Side-chain replacements in a minibinder against an Rrf2 family regulator

The target is a bacterial transcriptional regulator of the Rrf2 family: MLGKTTEYAIRSLVYIYIQNLKGERPGFKEIARNIDSPEGFTGKVLQIVTRAGLVSSMKGRGGGFFFDNSEKSLSLLEVINVTEGQEFFHKCGFGLKSCDAQNPCPMHDEYVAVRQSFYSLVNRLTIQSLASKVSQNKAVLKRLEITESSID

The starting binder is a helical miniprotein of 74 residues: SPQEETDMEILRLGNQVFLAIDDVREKVGPAAAKDLEDAFERQFNRAFGAGDPEAAMAVARLFIAILRFLVDNN

Modelled complex:
């Protein structure tokens, strides 16, 4: 599944887009606070996605993170390619080094079908479509003060 | 590029830290996990603020070792 890096990247980008619609350009400290994520690590993730061209930033007073083309959407697949790497969808789901038709794991055919469905999902979901759900109070960017110990 | 490789290594190490913190929370307890998570965040924030990717990786590697030691001894 997706790592913490990708989780923070997606939630950060959604938050940025929502704030940009309000005319705001949040900095990484505000972003981390509002998605309940580690500040420095979130800052590093944001540097990486900015360098990859997924979002823009402006330094100095009045600066922050922003999307500079409101007509263009950003797919979750594009984010995953940056944060997980280009080989993410080629990894074996059973834990073997690799799977192919010559060396299939026991779940190869079933896993390939699930992987393709997940690929299709993240290819059609966008930061903007997720932001719309959050803005309409149909989804959240952080959990309400629930720790793993309190879930029990 | 060397910068891209360094960036991806930092992300990989950070993911390992967070997974190991989850293991400490489960096998040692939530208080120890919170203390180590807070300590990691402080050290990583310092390395990030300094613009020092080698320090950031060193912090992550140190915490992975500490967290794994705690899990292995509980």
């Amino acid at each position: 599944m997706l790592g913490k890096t990708t989780e923070y990247a997606i939630r950060s980008l959604v938050y940025i887009y929502i704030q940009n619609l309000k005319g705001e350009r949040p900095g990484f400290k505000e972003i981390a606070r509002n998605i309940d994520s580690p500040e420095g690590f979130t800052g590093k993730v944001l540097q990486i996605v900015t360098r990859a061209g997924l979002v823009s930033s402006m330094k100095g007073r009045g600066g922050g993170f922003f999307f500079d083309n409101s007509e263009k959407s950003l797919s979750l697949l594009e984010v995953i390619n940056v944060t997980e790497g280009q080989e993410f969808f080629h990894k074996c789901g059973f834990g073997l080094k690799s799977c192919d038709a010559q060396n299939p794991c026991p779940m190869h055919d079933e896993y390939v079908a699930v992987r393709q469905s997940f690929y299709s999902l993240v290819n059609r979901l966008t930061i903007q479509s997720l932001a719309s759900k959050v803005s309409q109070n149909k989804a959240v960017l952080k959990r309400l003060e629930i720790t793993e110990s309190s879930i029990d | 590029s060397p910068q891209e490789e360094t960036d991806m290594e930092i992300l990989r190490l950070g993911n390992q830290v967070f997974l190991a913190i989850d293991d400490v929370r489960e096998k040692v307890g939530p208080a120890a996990a919170k203390d180590l998570e807070d300590a990691f965040e402080r050290q990583f924030n310092r390395a990030f603020g300094a613009g020092d990717p080698e320090a950031a990786m060193a912090v992550a590697r140190l915490f992975i070792a500490i967290l794994r030691f705690l899990v292995d001894n509980n």

The site is mostly helical. Its middle is formed by target P38, G40, F41, G43 and K44, where the glycines leave the backbone exposed. Target K4, T5 and Y8 make up one neighboring patch, F28, K29 and E39 another, and Q47, I48, R51, T83 and E84 extend the surface further. The binder meets the site with helix 1, through Q3, D7, M8, I10, L11, N15 and F18, and with helix 2, through E41, F44, N45 and F48.

All structures and binding changes described here are computational predictions, not experimental observations. Each variant makes one replacement in the parent, meaning the best design up to that point.

F18M, in binder helix 1, is predicted to weaken binding. The parent's F18 lies against target K4, Y8, P38 and F41, bridging the start of the target chain and the middle of the site. Methionine is also hydrophobic, but it is flexible and lacks a broad, flat face, so it probably fits less well among these rings. The variant cannot be placed reliably on the target, which leaves that explanation an inference from the parent. F18 stays.

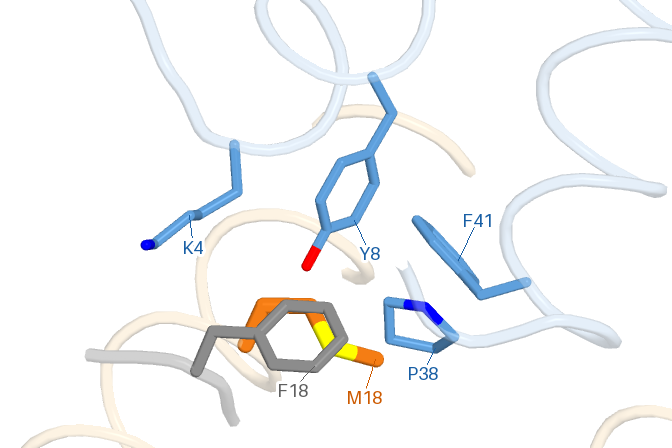
F18M, with the old side chain in gray, the new one in orange, and target K4, Y8, P38 and F41 in blue. Each close-up shows one of several predicted models, with close polar atoms joined by dashes; some don't hold up in repeat predictions, and the text doesn't count them.

A50N, in helix 2, comes out behind in the prediction. Binder A50 has no consistent contact with the target, and the variant's placement is uncertain, so contacts do not explain the result. Alanine favors a helix more than asparagine does, and the cost may lie in the binder's own fold.

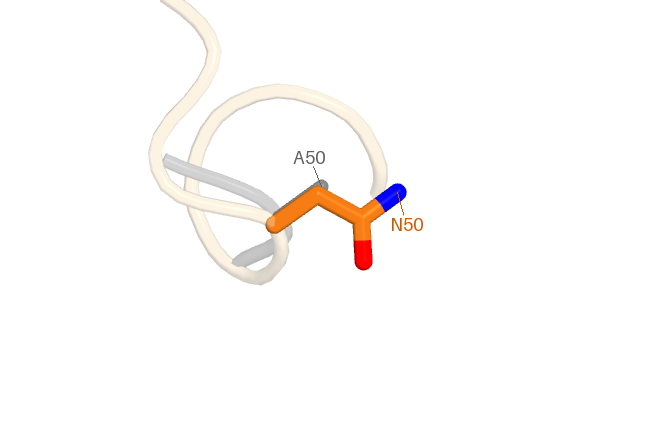
A50N, with no target residue near enough to be drawn.

The N45Y variant is predicted to bind more weakly. In the parent, N45 on helix 2 forms a hydrogen bond to the backbone of target G40. A short amide suits a spot where the target's main chain is so accessible. No trustworthy pose emerges for the variant, but tyrosine is plausibly too long to make the same bond and too bulky for so close an approach.

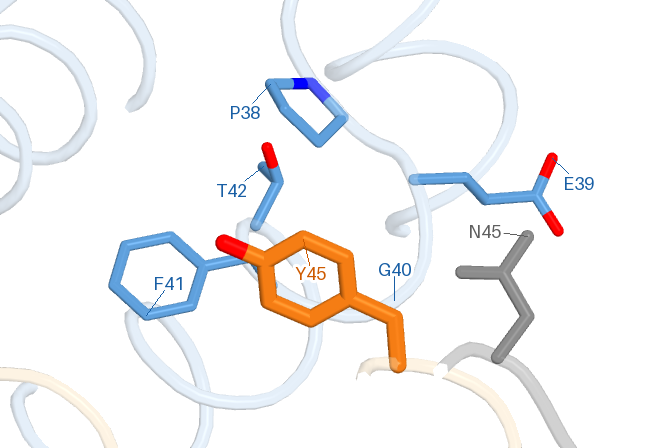
N45Y laid onto the parent's pose, with target P38, E39, G40, F41 and T42.

F44H, one position earlier in helix 2, is expected to hurt. Binder F44 rests on target G40 and F41, a surface of bare backbone and aromatic ring. Histidine keeps a ring, but a smaller and more polar one, whose nitrogens need hydrogen-bond partners when buried. That mismatch is a likely cause, although the model cannot say with confidence where H44 would sit.

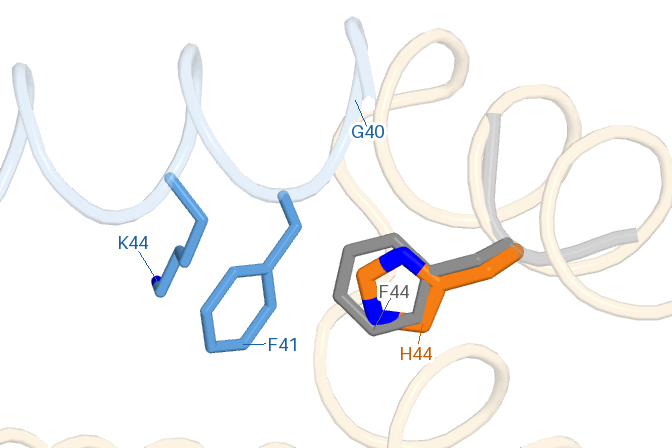
F44H superimposed on the parent's pose, with target G40, F41 and K44.

The replacement E41I is predicted to be deleterious. Binder E41, on helix 2, leans against target P38, and a contact with proline might seem to invite a hydrophobic side chain. The variant gives no dependable structure to test that idea. Isoleucine branches close to the backbone and may fit poorly, or glutamate's charge may matter in a way the contact does not reveal.

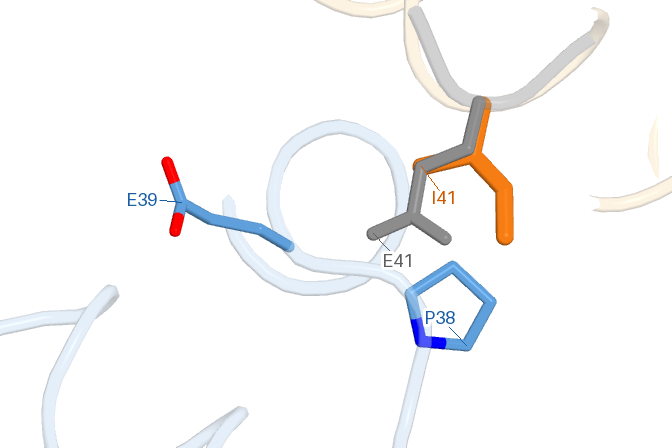
E41I laid onto the parent's pose, with target P38 and E39.

With F44Q, the binder is predicted to bind more weakly. Glutamine removes the ring that covers target G40 and F41, and the resulting complex is poorly defined. Since histidine also falls behind here, the simplest reading is that this patch prefers a large nonpolar face to a polar group. The parent keeps F44.

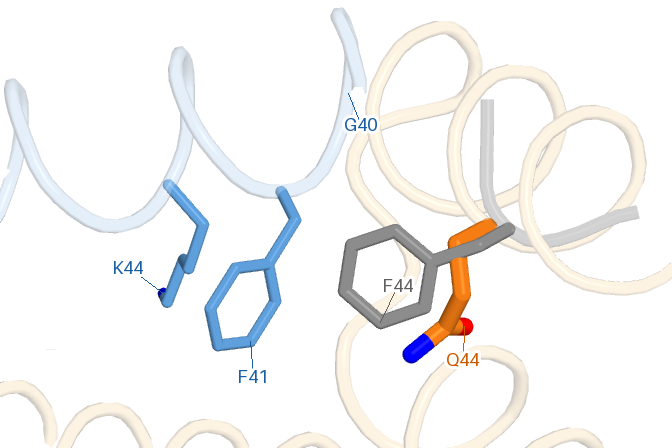
F44Q superimposed on the parent's pose, with target G40, F41 and K44.

N15D, in helix 1, is expected to hurt binding. The parent's N15 is hydrogen-bonded to the backbone of target K4. Aspartate has almost the same shape, but it gives up the amide's hydrogen-bond donor and adds a charge that is costly to remove from water. Either could matter, and without a reliable pose the two cannot be separated.

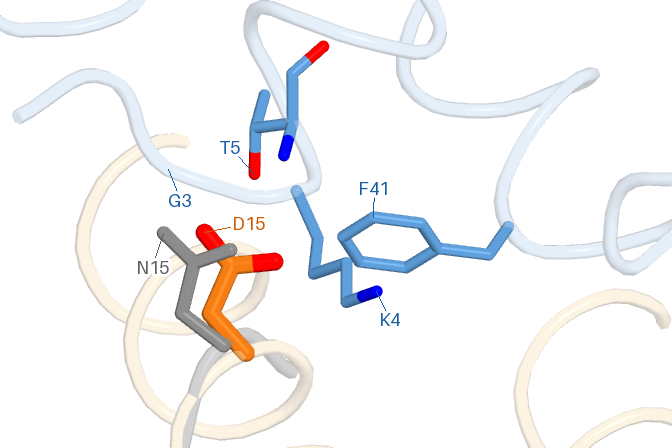
N15D laid onto the parent's pose, with target G3, K4, T5 and F41.

G49Y, in helix 2, is predicted to strengthen binding. Binder G49 has no lasting contact with the target, whereas Y49 lies against target F28 and K29 and forms a hydrogen bond with target E39. Tyrosine suits such a mixed patch: its ring can meet both an aromatic neighbor and the hydrocarbon stem of a lysine, while its hydroxyl can donate to a carboxylate. The gain probably comes from this widened interface, perhaps helped by removing a flexible glycine from a helix. This variant becomes the parent.

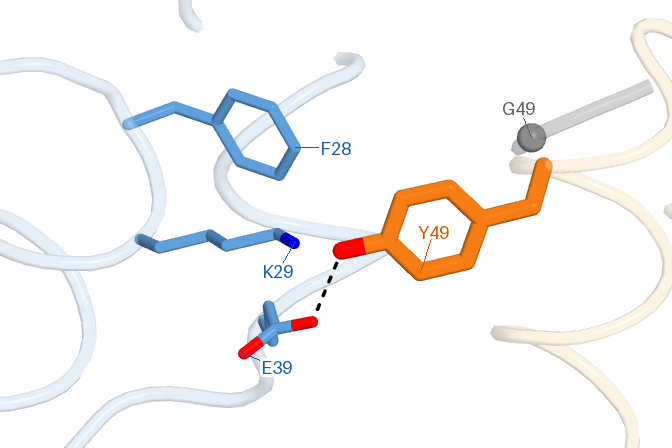
G49Y with target F28, K29 and E39.

D7S comes out far behind the new parent in the prediction. Binder D7, on helix 1, forms salt bridges with target K44 and R51 and also touches target I48. Serine is shorter and uncharged, so it cannot pair with those basic residues in the same way. The model finds no convincing placement for the variant, but the missing charge is a likely cause.

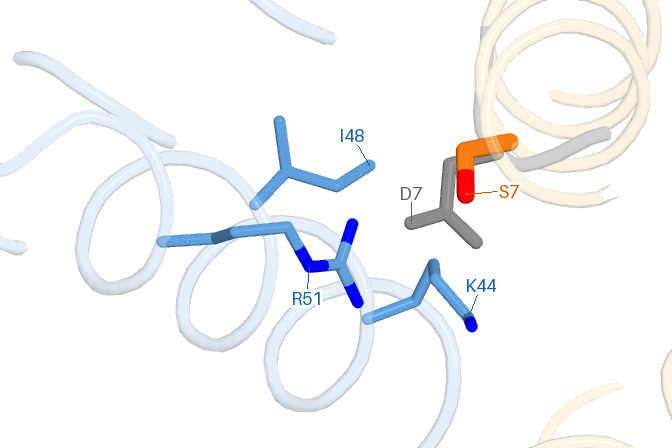
D7S laid onto the parent's pose, with target K44, I48 and R51.

N15T is predicted to weaken binding greatly. In this parent, binder N15 sits against target G3 as well as bonding to the backbone of target K4. Threonine is polar too, but it is branched and has less reach, and its contacts remain uncertain. Taken with N15D, the result suggests that this position depends on the particular geometry and bonding pattern of the asparagine amide.

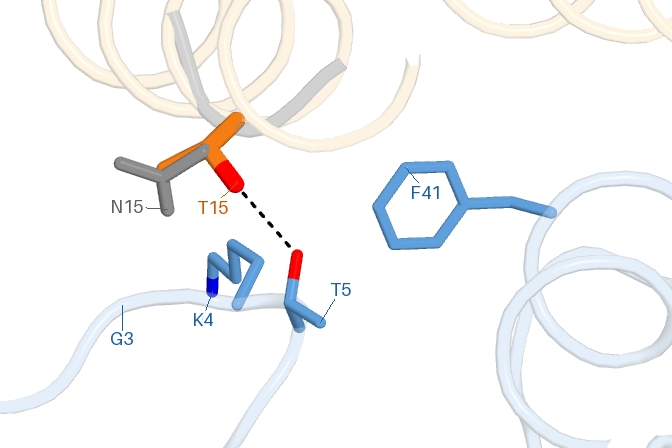
N15T with target G3, K4, T5 and F41.

The D7Q variant is predicted to bind much more weakly. Glutamine can form hydrogen bonds, but it has no charge to offer target K44 and R51, and the variant yields no reliable pose. A longer neutral side chain thus fares poorly just as a shorter one does, which points to the carboxylate as the important feature of binder D7.

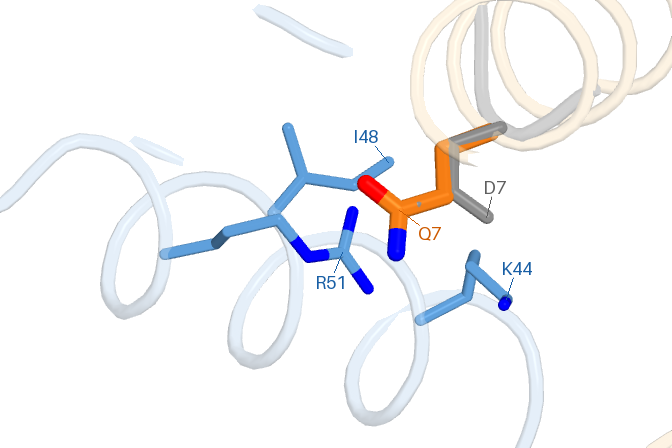
D7Q superimposed on the parent's pose, with target K44, I48 and R51.

G14A, in helix 1, is predicted to be strongly deleterious. Binder G14 only grazes target F41, and alanine would ordinarily stabilize a helix. One possibility is that the helix passes so close to the target that even a methyl group gets in the way, though the variant's structure is too uncertain to confirm a clash. A position with little contact is not necessarily free to change.

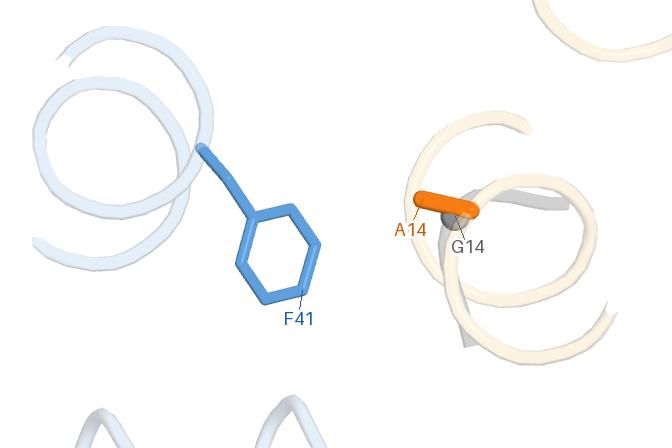
G14A with target F41.

E41K is expected to hurt considerably. The parent's E41 contacts target P38, and lysine has a similar unbranched stem but the opposite charge. Its position in the complex is unresolved. A positive charge may be unwelcome facing a site that includes target K4 and K44. Both this replacement and E41I remove the acid, which is consistent with a role for charge, although the proline contact alone explains neither result.

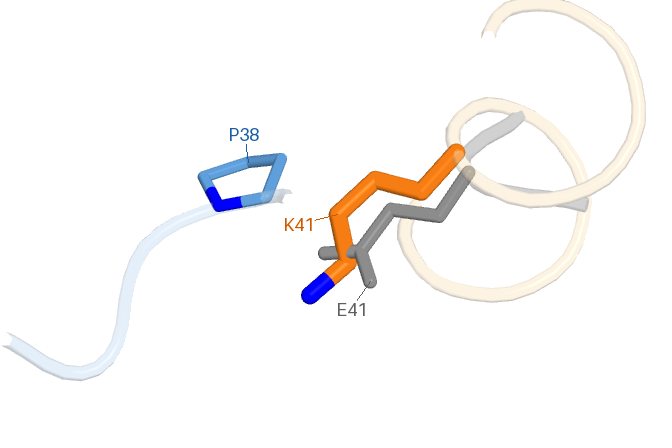
E41K laid onto the parent's pose, with target P38.

L19D, in helix 1, comes out ahead in the prediction. Binder L19 makes no persistent contact with the target, and D19 only brushes target K4. Nearby, binder N15 gains a contact with target T5. Exchanging a hydrophobic residue for an acid near a lysine may improve the electrostatic match and help this part of the helix settle, but D19 shows no salt bridge of its own. The replacement is carried forward along with G49Y.

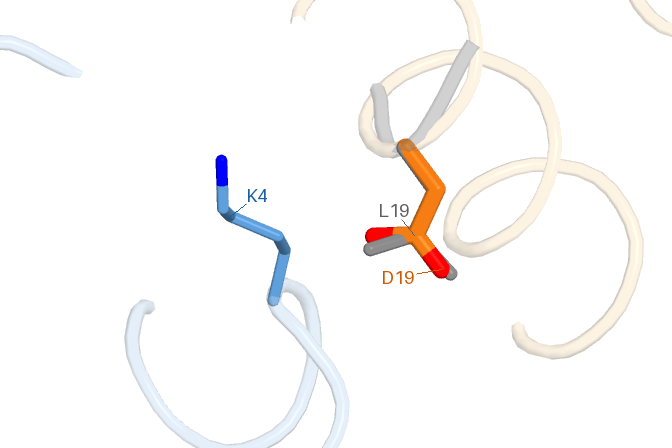
L19D with target K4.

P53D, in helix 3, is predicted to be beneficial. Binder P53 does not consistently reach the target, while D53 forms a salt bridge with target K44. There is a trade: binder D7 loses its own bridge to that lysine, and binder L11 loses contact with target F41. The lysine in effect changes partners, and the gain may come from target K44 and R51 each having a separate acid to pair with. The parent now carries L19D/G49Y/P53D.

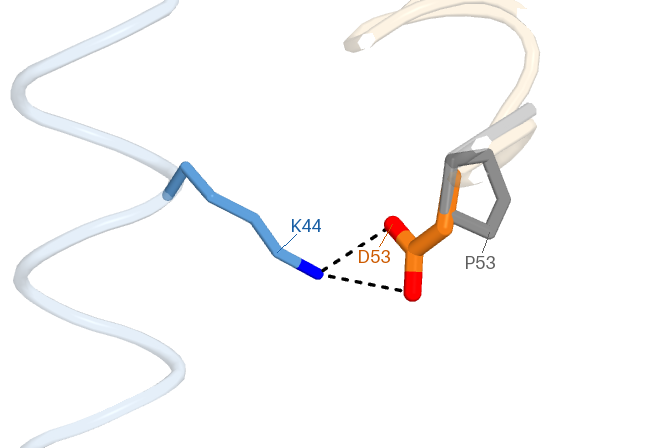
P53D with target K44.

D7A, made in that parent, is predicted to weaken binding sharply. Binder A7 still touches target I48, but the salt bridge with target R51 is gone. The losses spread along helix 1, as binder Q3 parts from target R51, binder M8 from target E84, and binder L11 from target T83. This suggests that the aspartate holds this end of the helix against the target even when target K44 is paired elsewhere. It also agrees with the serine and glutamine variants, which remove the same charge. D7 is kept.

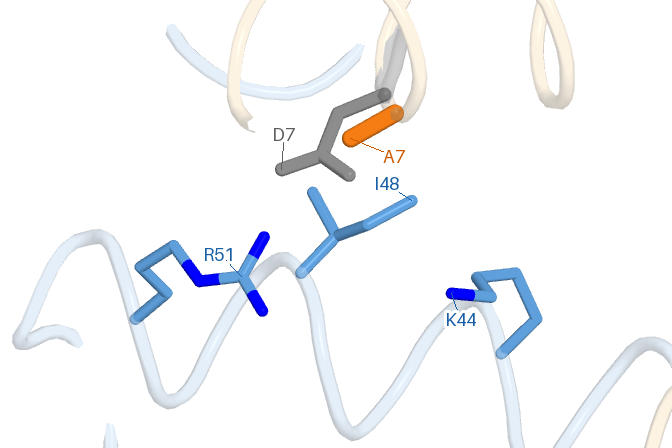
D7A with target K44, I48 and R51.

The best design overall is L19D/G49Y/P53D, which is predicted to bind much more tightly than the starting binder: SPQEETDMEILRLGNQVFDAIDDVREKVGPAAAKDLEDAFERQFNRAFYAGDDEAAMAVARLFIAILRFLVDNN

Its interface is modelled with confidence. In it, binder N15 forms hydrogen bonds to the backbone of target K4 and T5 and to the T5 side chain. Binder D22, which was never replaced, forms a salt bridge with target K4, a contact that cannot be assigned to any one replacement.

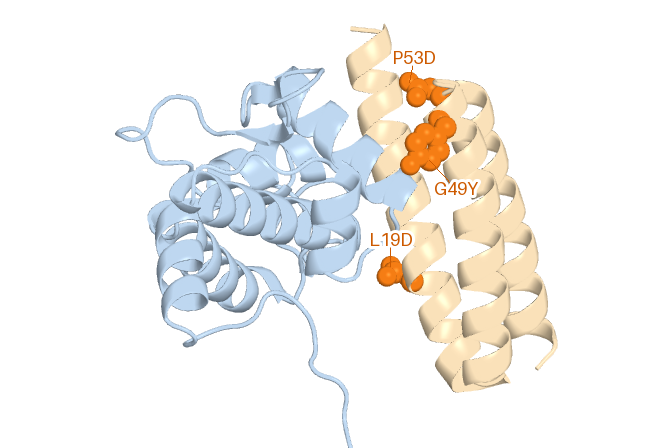
The whole final complex, with the target in pale blue, the binder in pale orange, and the side chains that differ from the start as orange spheres.

Against this target, the predictions favor an aromatic center bordered by acids. Phenylalanine is preferred at binder position 18, against target Y8, P38 and F41, and at position 44, over target G40 and F41. Tyrosine at 49 extends the interface to target F28, K29 and E39. Binder I10, L11 and F48 add nonpolar packing, though no variant tests them. Among the polar positions, the predictions favor aspartate at 7 for target R51, at 53 for target K44 and at 19 near target K4, along with glutamate at 41 and asparagines at 15 and 45 to bond with the target's backbone.

The changes they disfavor in the binder are neutralizing position 7, putting lysine or isoleucine at 41, exchanging F18 for methionine or F44 for a polar residue, and replacing N15 even with a side chain of similar size. They also favor leaving G14, N45 and A50 as they are, since the larger side chain tried at each is predicted to weaken binding.